# Designing a minibinder against a FecR domain protein

The target is a FecR protein domain-containing protein from Alphaproteobacteria.

Target sequence: MMPSRATLPPALLPALLAAASTLFGPSAAGAAGVVGRVDKVERQAVAVVEGQSRDMTPTGPVYFSDMIRTGGSSRLEAKLSDGTVLTLGEHAKLTVDEFVYKPERQGGKLGITVARGAFLFVGGKIEGPTGGNVAIRTAVGTLGVRGTTVWGGPIDGGFGVLVLDGLVTVNTPRGRVTLRKGEGTMVYSGRAPQKAAPWPEDRTKRAVATISFTPGR

Starting binder: NNKGKTEEELVDEFKKKIEAEDFSGLSEEEKDDTFENVAFDFMIEYGLTEGDDYQKYTKLFTEFWKEFKKR

Folding the sequences together gives this model.
């Protein structure tokens, strides 16, 4: 009996996978395409893919479907390829789970899931002037955004949404509210979102602090 | 890095952190959130977020948490 197959089996598996990898380069071999880059990190942030984690560092990539986690007292700011800016506070979890962007056409699709923690969203070119292109899914519901700078996160025993610019619709199983520049809402367990209203100054300051970087860092 | 500790030592240290945490007055969701924060910060502190360690220790800590919640 001749072991002719023993001399060829390595070529079948490595050549097939390696050829696909080398034709598309490193980004095609191990991850979804790049959707953005890290601008700043304070303390610790990682991207988790298939149970493996990667440190997130300034200038490093953000990939489609990366599950981004921040540690205690941590901050991360990332800029997506369309110019969207995402800032995460401590103990956050965020995934970019929809990303379709063609620069020459304006618009596209952007889906973001913020499973935990506070965030700031500054809309980019995908958002565009017409709305309906961006969804931010949170623990309490989905935010629809147009021309937006919006803060969301846990605060005062509930989930807060504060609109710094643009228009946001907060959609929950219990009801919906539309927020304009300078307005916020609170979503408490088992209740509809509160009516849109300006927030107290102290709540606004505490919300902003959740996503603020230490000066000089 | 794991600061030179074995898997058993790391798990025992994690258990102590959870046993020292105050869960009184928390909802079930808040308890789970607190667990996840403590576990992730522990893994950061001991360098357990690299390679296969993230998946391994996430599983070990989650298994302990499921039993701890029954207490």
């Amino acid at each position: 009996m001749m072991p002719s197959r023993a001399t060829l089996p390595p070529a079948l598996l490595p050549a097939l996978l390696a050829a696909a990898s080398t034709l598309f380069g490193p980004s095609a071999a191990g991850a979804a395409g790049v959707v953005g880059r890290v601008d700043k990190v304070e303390r610790q942030a990682v991207a988790v893919v298939e149970g493996q984690s990667r440190d997130m560092t300034p200038t490093g990539p953000v990939y489609f479907s990366d599950m981004i986690r921040t540690g205690g007292s941590s901050r991360l700011e990332a800029k997506l390829s369309d110019g969207t800016v995402l800032t995460l506070g401590e103990h956050a979890k965020l995934t970019v789970d929809e990303f379709v962007y063609k620069p020459e056409r304006q618009g596209g699709k952007l889906g973001i899931t913020v499973a935990r923690g506070a965030f700031l969203f500054v809309g980019g070119k995908i958002e565009g002037p017409t709305g309906g292109n961006v969804a931010i899914r949170t623990a309490v519901g989905t935010l629809g955004v147009r021309g937006t700078t919006v803060w969301g996160g846990p605060i005062d025993g509930g989930f807060g949404v504060l609109v710094l610019d643009g228009l946001v619709t907060v959609n929950t199983p219990r009801g919906r509210v539309t927020l304009r520049k300078g307005e916020g809402t609170m979503v408490y367990s088992g209740r509809a979102p509160q009516k849109a209203a300006p927030w107290p100054e102290d709540r606004t300051k505490r919300a902003v602090a959740t996503i603020s970087f230490t000066p000089g860092r | 890095n794991n600061k030179g500790k074995t898997e058993e030592e790391l798990v025992d240290e994690f258990k102590k952190k959870i046993e020292a945490e105050d869960f009184s007055g928390l909802s079930e969701e808040e308890k789970d959130d607190t667990f996840e924060n403590v576990a992730f910060d522990f893994m950061i502190e001991y360098g357990l977020t690299e390679g296969d360690d993230y998946q391994k220790y996430t599983k070990l800590f989650t298994e302990f948490w499921k039993e701890f919640k029954k207490r």

All structures and binding effects here are computed predictions, which only experiments could confirm.

## 1. E50S

Binder E50 sits in a loop, close to the like charge of target D55. For E50S, the predicted outcome is essentially no change in affinity, so the starting binder remains the parent sequence, on which the next variant is built.

S50 only grazes target S53, and binder D33 loses its backbone hydrogen bond to target R116. Any relief of repulsion may be small or offset by that loss.

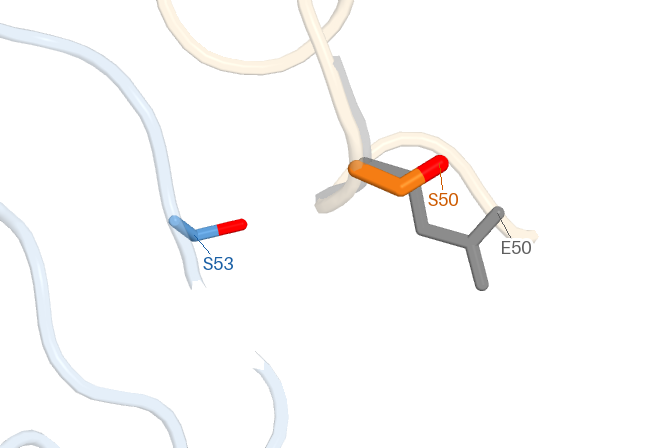
E50S near target S53, with the old binder laid onto the new pose and the old side chain in gray, the new in orange and the target in blue. Throughout, dashed lines are the polar contacts of just the one model drawn; the description keeps to bonds found in a majority of the models.

## 2. I44F

Binder I44, in helix 2, rests against target Q44. In predicted affinity, I44F marks a decline from the parent sequence and is not kept.

The ring still packs against Q44 alone, while binder E36 gains contact with target R116. In this setting, the added bulk seems to find no new surface to cover.

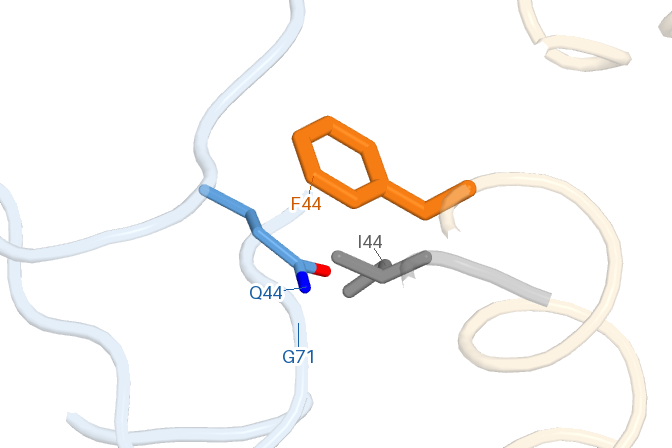
I44F with target Q44 and G71.

## 3. F40L

Binder F40, in helix 2, lies across target V46, R69, T70 and G71. F40L is predicted to make binding much weaker, and the parent sequence stands.

The variant cannot be placed reliably on the target, so its contacts are unknown. Leucine is hydrophobic too, which suggests that the size and flat face of the ring matter here.

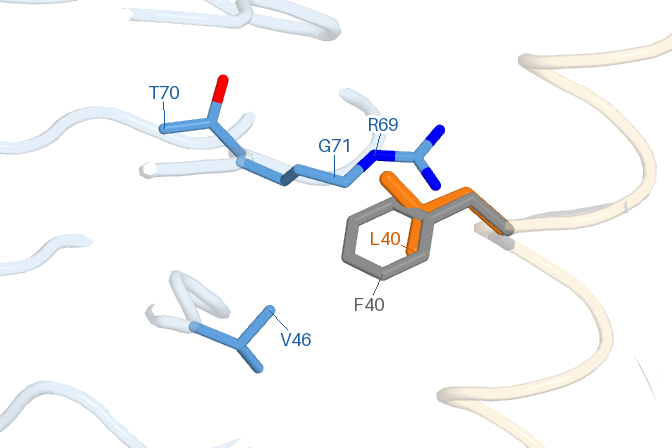
F40L laid onto the parent's pose, with target V46, R69, T70 and G71.

## 4. F40N

This change puts a small polar amide in place of the same ring over target V46, R69, T70 and G71. Our model estimates that F40N greatly diminishes binding, so F40 stays.

Again, no dependable pose emerges. Asparagine probably covers too little of the patch, and an amide is costly to bury without hydrogen-bond partners.

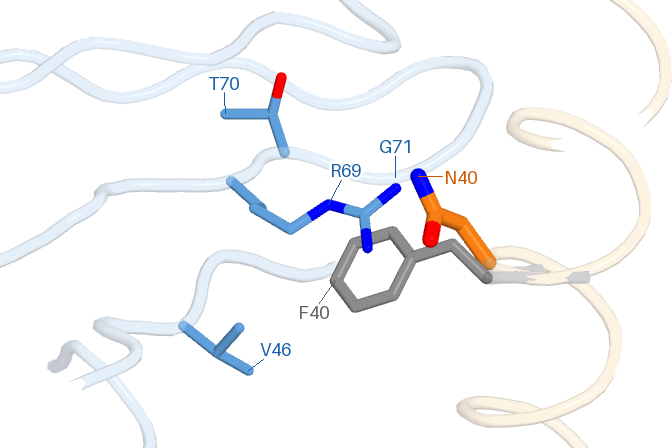
F40N superimposed on the parent's pose, beside target V46, R69, T70 and G71.

## 5. D33G, E36A and F40P

All three changes fall in helix 2. Binder D33 meets target R116 through packing, a salt bridge and a backbone hydrogen bond. Binder E36 pairs with target K93 and R116, and F40 covers the patch around target R69. The predicted outcome is a large loss of affinity, and the changes are dropped.

The binding pose is uncertain. Both acidic groups and the ring are gone, and glycine and proline tend to destabilize helices, but these possible causes cannot be separated.

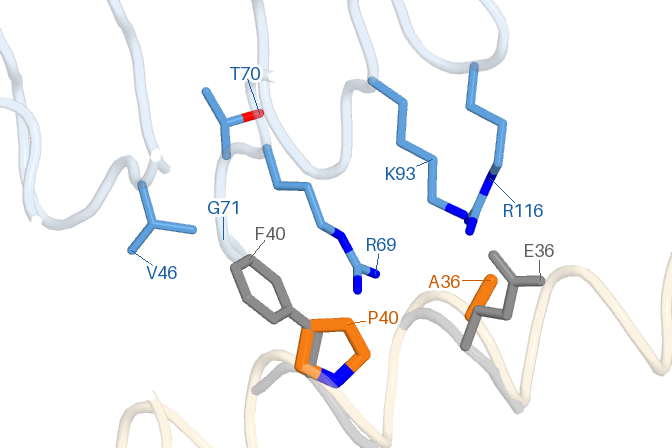
F40P and E36A laid onto the parent's pose, with target V46, R69, T70, G71, K93 and R116.

## 6. Q55K

Binder Q55, in helix 3, packs against target G51, and their backbones share a hydrogen bond. In computed affinity, Q55K is an improvement, and this variant becomes the parent sequence.

K55 only brushes target E50 and G51, without the hydrogen bond. Attraction between the lysine and the target's acidic E50 may help, though such light contact does not establish the cause.

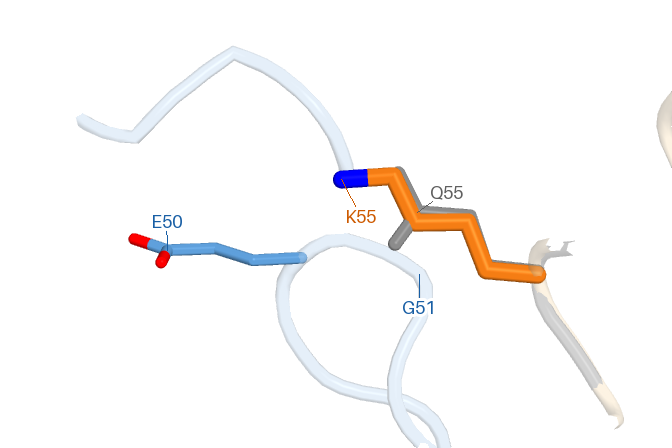
Q55K near target E50 and G51, with the old binder laid onto the new pose.

## 7. I44F, T49A and E50S

Binder I44 touches target Q44. In the following loop, T49 makes a backbone hydrogen bond to target S53, and E50 lies near target D55. Together, I44F, T49A and E50S are predicted to make binding much stronger, and all three join K55 in the parent sequence.

The binder shifts, and F44 spreads over target R43, Q44, G71 and G72. A49 keeps the backbone bond, while S50 hydrogen-bonds to target D55. Binder N37 gains a hydrogen bond to target R69 and packing against target R116. That arginine now forms a salt bridge with binder D41 in place of D33 and E36.

Neither I44F nor E50S helped alone in the starting binder. Smaller loop residues may let the ring settle, but T49A is never tested alone and K55 is now present too, so the credit belongs to the combination.

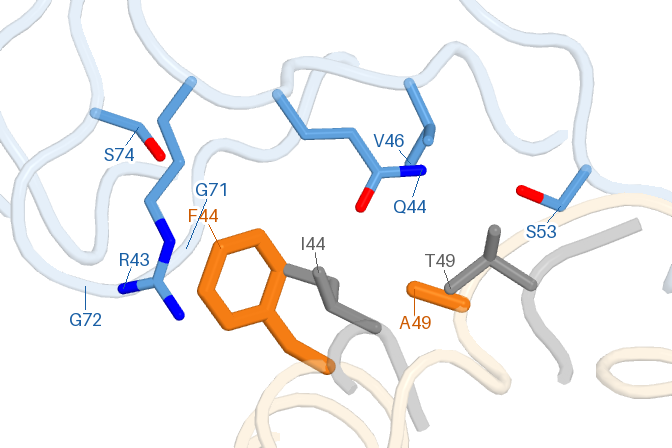
I44F and T49A with target R43, Q44, V46, S53, G71, G72 and S74.

## 8. E36I

Binder E36, in helix 2, forms a salt bridge with target K93. Our model estimates that E36I leaves binding about the same, and the parent sequence keeps E36.

I36 makes only glancing contact with target R69. As the pose shifts, binder F40 trades target V46 for V48 and M67. The bridge to K93 appears dispensable, or the new packing compensates for it.

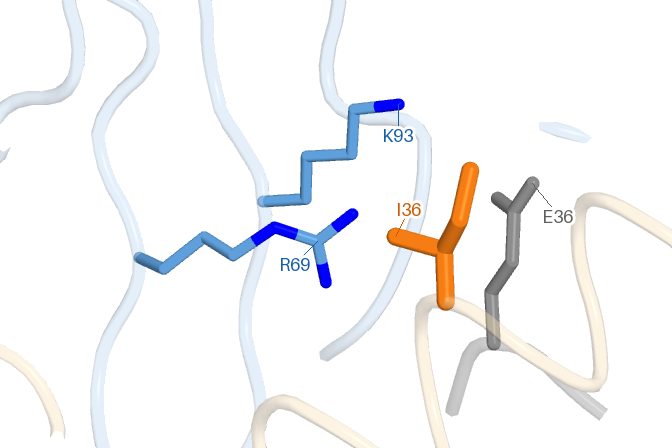
E36I with target R69 and K93.

## 9. S50Q

Binder S50 hydrogen-bonds from the loop to target D55. For S50Q, the predicted outcome is a large loss of affinity, so serine stays.

Q50 still bonds to D55 and adds a backbone bond to target S53. However, the binder moves, and its N37 loses target R69 and R116 while its D41 loses the bridge to R116. The longer side chain may satisfy its own partners at the expense of helix 2.

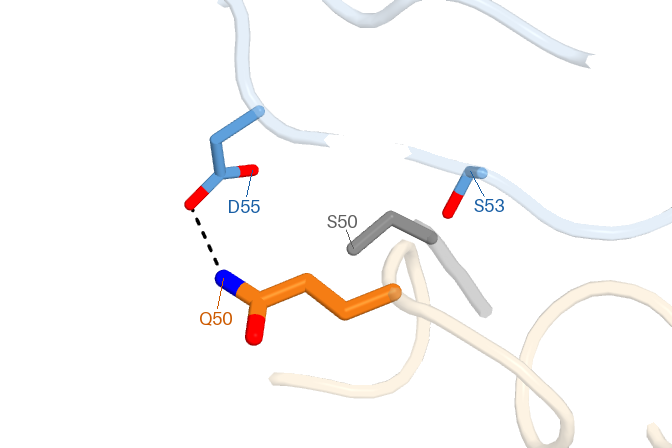
S50Q with target S53 and D55, the old binder overlaid on the new pose.

## 10. N37Y

Binder N37, in helix 2, hydrogen-bonds to target R69 and leans on target R116. In predicted affinity, N37Y falls far below the parent sequence and is discarded.

Y37 packs against target H91 and R116 but lacks the bond to R69. The pose shifts, costing binder D41 its salt bridge and F44 part of its packing. A bulky ring probably fits poorly in this polar cluster.

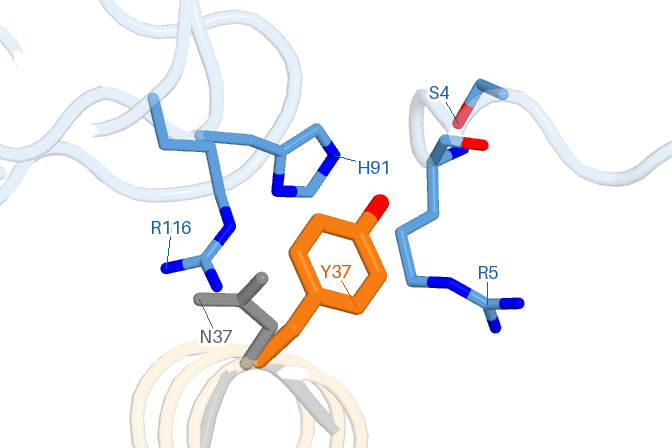
N37Y with target S4, R5, H91 and R116, the old binder overlaid on the new pose.

## 11. F44L

Binder F44 covers target R43, Q44, G71 and G72. F44L is expected to make binding weaker, and the parent sequence is retained.

L44 reaches only target Q44. The binder shifts, restoring the bonds from its D33 to target R116 while losing contacts made by N37 and D41. A flat ring likely lies against the target's glycine backbone better than a branched chain does.

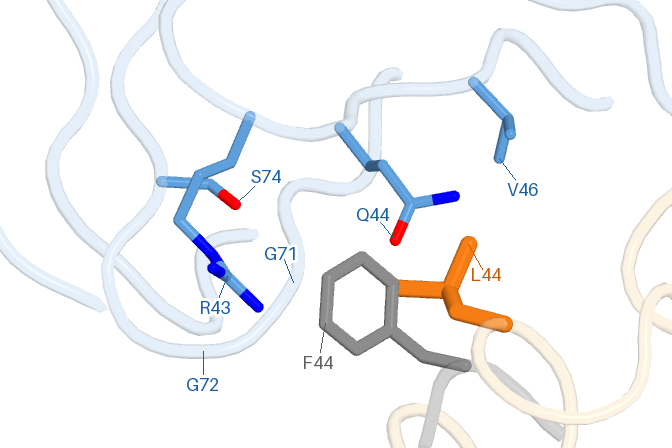
F44L with target R43, Q44, V46, G71, G72 and S74.

## 12. F44I, A49I and K55Q

Binder F44 covers the patch around target Q44, A49 bonds through its backbone to target S53, and K55 skims target G51. Our model estimates that F44I, A49I and K55Q together sharply diminish binding, and none is kept.

In a shifted pose, I44 touches only target Q44. I49 also meets Q44 and keeps its backbone bond, while Q55 lightly contacts target G51 and Q52. Losing the ring and the lysine plausibly undoes earlier gains, and the effect of I49 is unresolved.

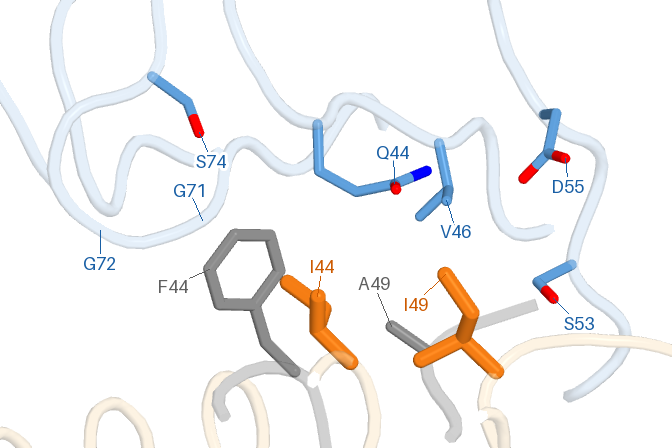
F44I and A49I with target Q44, V46, S53, D55, G71, G72 and S74.

## 13. D53K

Binder D53, in helix 3, has no lasting contact with the target. For the charge reversal D53K, the predicted outcome is a gain of affinity, and this variant becomes the parent sequence.

K53 has no steady partner either. Elsewhere, binder E36 gains a salt bridge to target R69, and F40 moves from target V46 to V48 and M67. Binder F44 leaves target R43 and G72 and now lies over Q44, V46, R69, T70 and G71. The benefit may be indirect, through overall charge or local conformation, as no contact at position 53 explains it.

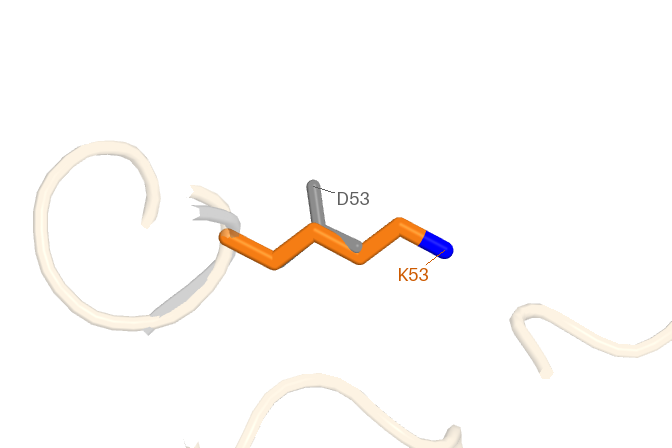
D53K, with no target residue close enough to draw.

## 14. F40L, F44I and D52G

Binder F40 contacts target V48, M67 and R69, and F44 covers the adjoining patch. Binder D52, in helix 3, now has no stable partner. In computed affinity, F40L, F44I and D52G mark a steep decline from the parent sequence, which stands.

L40 retains only target R69, I44 retains only target Q44, and G52 makes no steady contact. Lost aromatic packing is the likely cause, although glycine could also loosen helix 3.

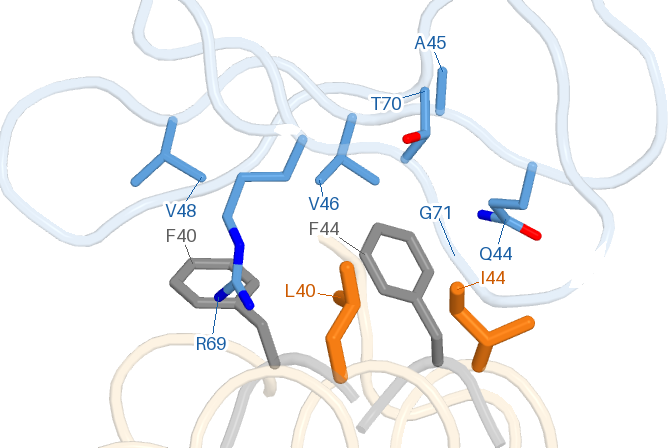
F44I and F40L with target Q44, A45, V46, V48, R69, T70 and G71.

## 15. F44Q

Binder F44 makes a backbone hydrogen bond to target Q44 and packs against Q44, V46, R69, T70 and G71. F44Q is predicted to make binding much weaker, so the ring stays.

The new glutamine touches the target's Q44 and hydrogen-bonds to the backbone of target G72. The pose shifts, and binder E36 and N37 lose their bonds to target R69. The new polar bond apparently cannot replace broad packing.

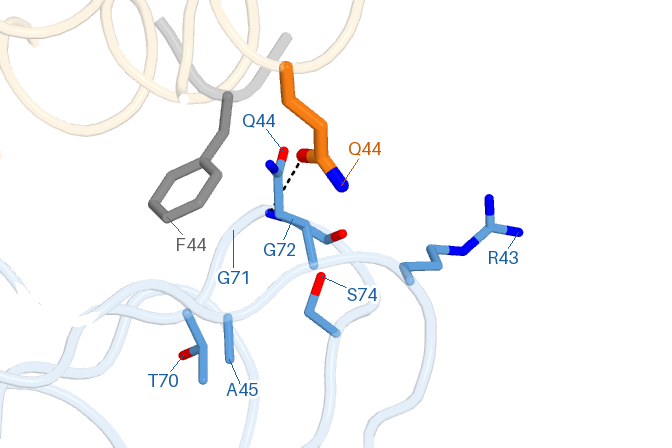
Binder F44Q with target R43, Q44, A45, T70, G71, G72 and S74.

## 16. N2L

Binder N2 lies in the N-terminal loop, without sustained target contact. Our model estimates that N2L does not appreciably change binding, and it is not carried forward.

L2 finds no partner either, so the added hydrophobic surface presumably contributes nothing to the interface.

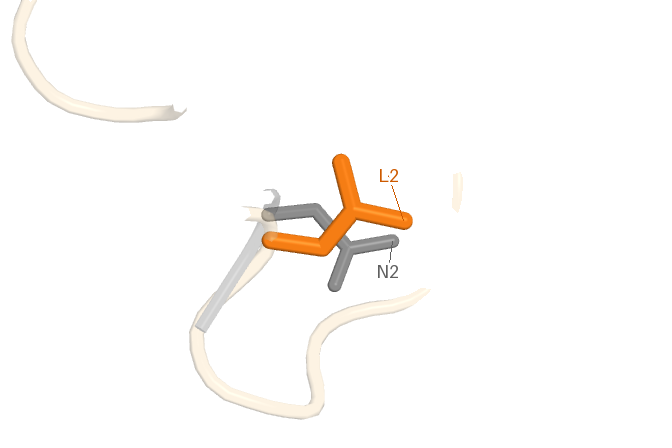
N2L with the old binder laid onto the new pose and no target residue near enough to draw.

## 17. N37D, F44Y and A49F

Binder N37 contacts target R69 and R116, F44 covers the patch around target Q44 and G71, and A49 bonds to target S53. For N37D, F44Y and A49F, the predicted outcome is a large loss of affinity, and the parent sequence stands.

D37 bonds to target H91 and forms a salt bridge with R116. F49 keeps the backbone bond and packs against target V46 and S53. But the pose shifts, Y44 covers only target Q44 and V46, and binder F40 loses target V48 and M67. The new contacts seem not to repay the lost packing, though no single change can be blamed.

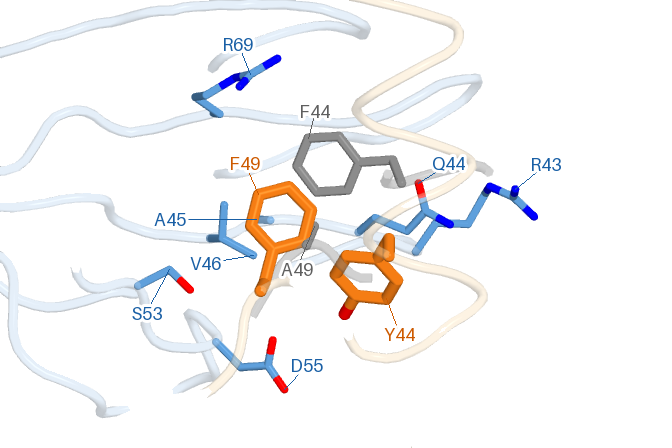
F44Y and A49F with target R43, Q44, A45, V46, S53, D55 and R69.

## What this target wants from a binder

The best design is variant 13, which carries I44F, T49A, E50S, D53K and Q55K. Its interface is modelled with confidence, and its predicted binding is far stronger than that of the starting binder.

Final binder: NNKGKTEEELVDEFKKKIEAEDFSGLSEEEKDDTFENVAFDFMFEYGLASGDKYKKYTKLFTEFWKEFKKR

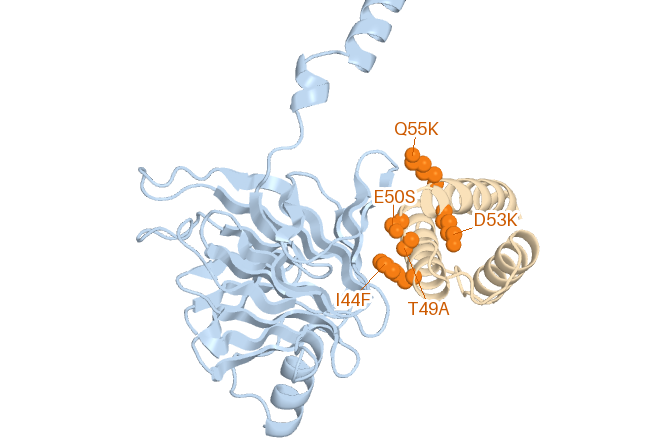
The final complex, with the target in pale blue, the binder in pale orange and side chains that differ from the start as orange spheres.

The predictions favor two phenylalanines on one face of helix 2. Binder F40 covers target V48, M67 and R69, while F44 covers target Q44, V46 and R69 through G71. Compact polar residues sit beside them: binder N37 bonds to target R69, and binder D41 engages target H91 and R116. Binder E36 pairs with target R69 and K93, although isoleucine is tolerated there in an earlier parent sequence.

In the loop, the predictions favor small side chains. Binder A49 and G51 hold target S53 through their backbones, and S50 bonds to target D55. The advantage of F44 appears only in designs that also carry this trimmed loop and K55. In helix 3, Y54 rests on target V48 and S53, and lysines are favored at binder positions 53 and 55 despite little direct contact.

The predictions argue against leucine or asparagine at binder position 40, leucine or glutamine at 44, tyrosine at 37 and glutamine at 50. They also caution against adding a local contact if it displaces the two rings or the polar bonds beside them.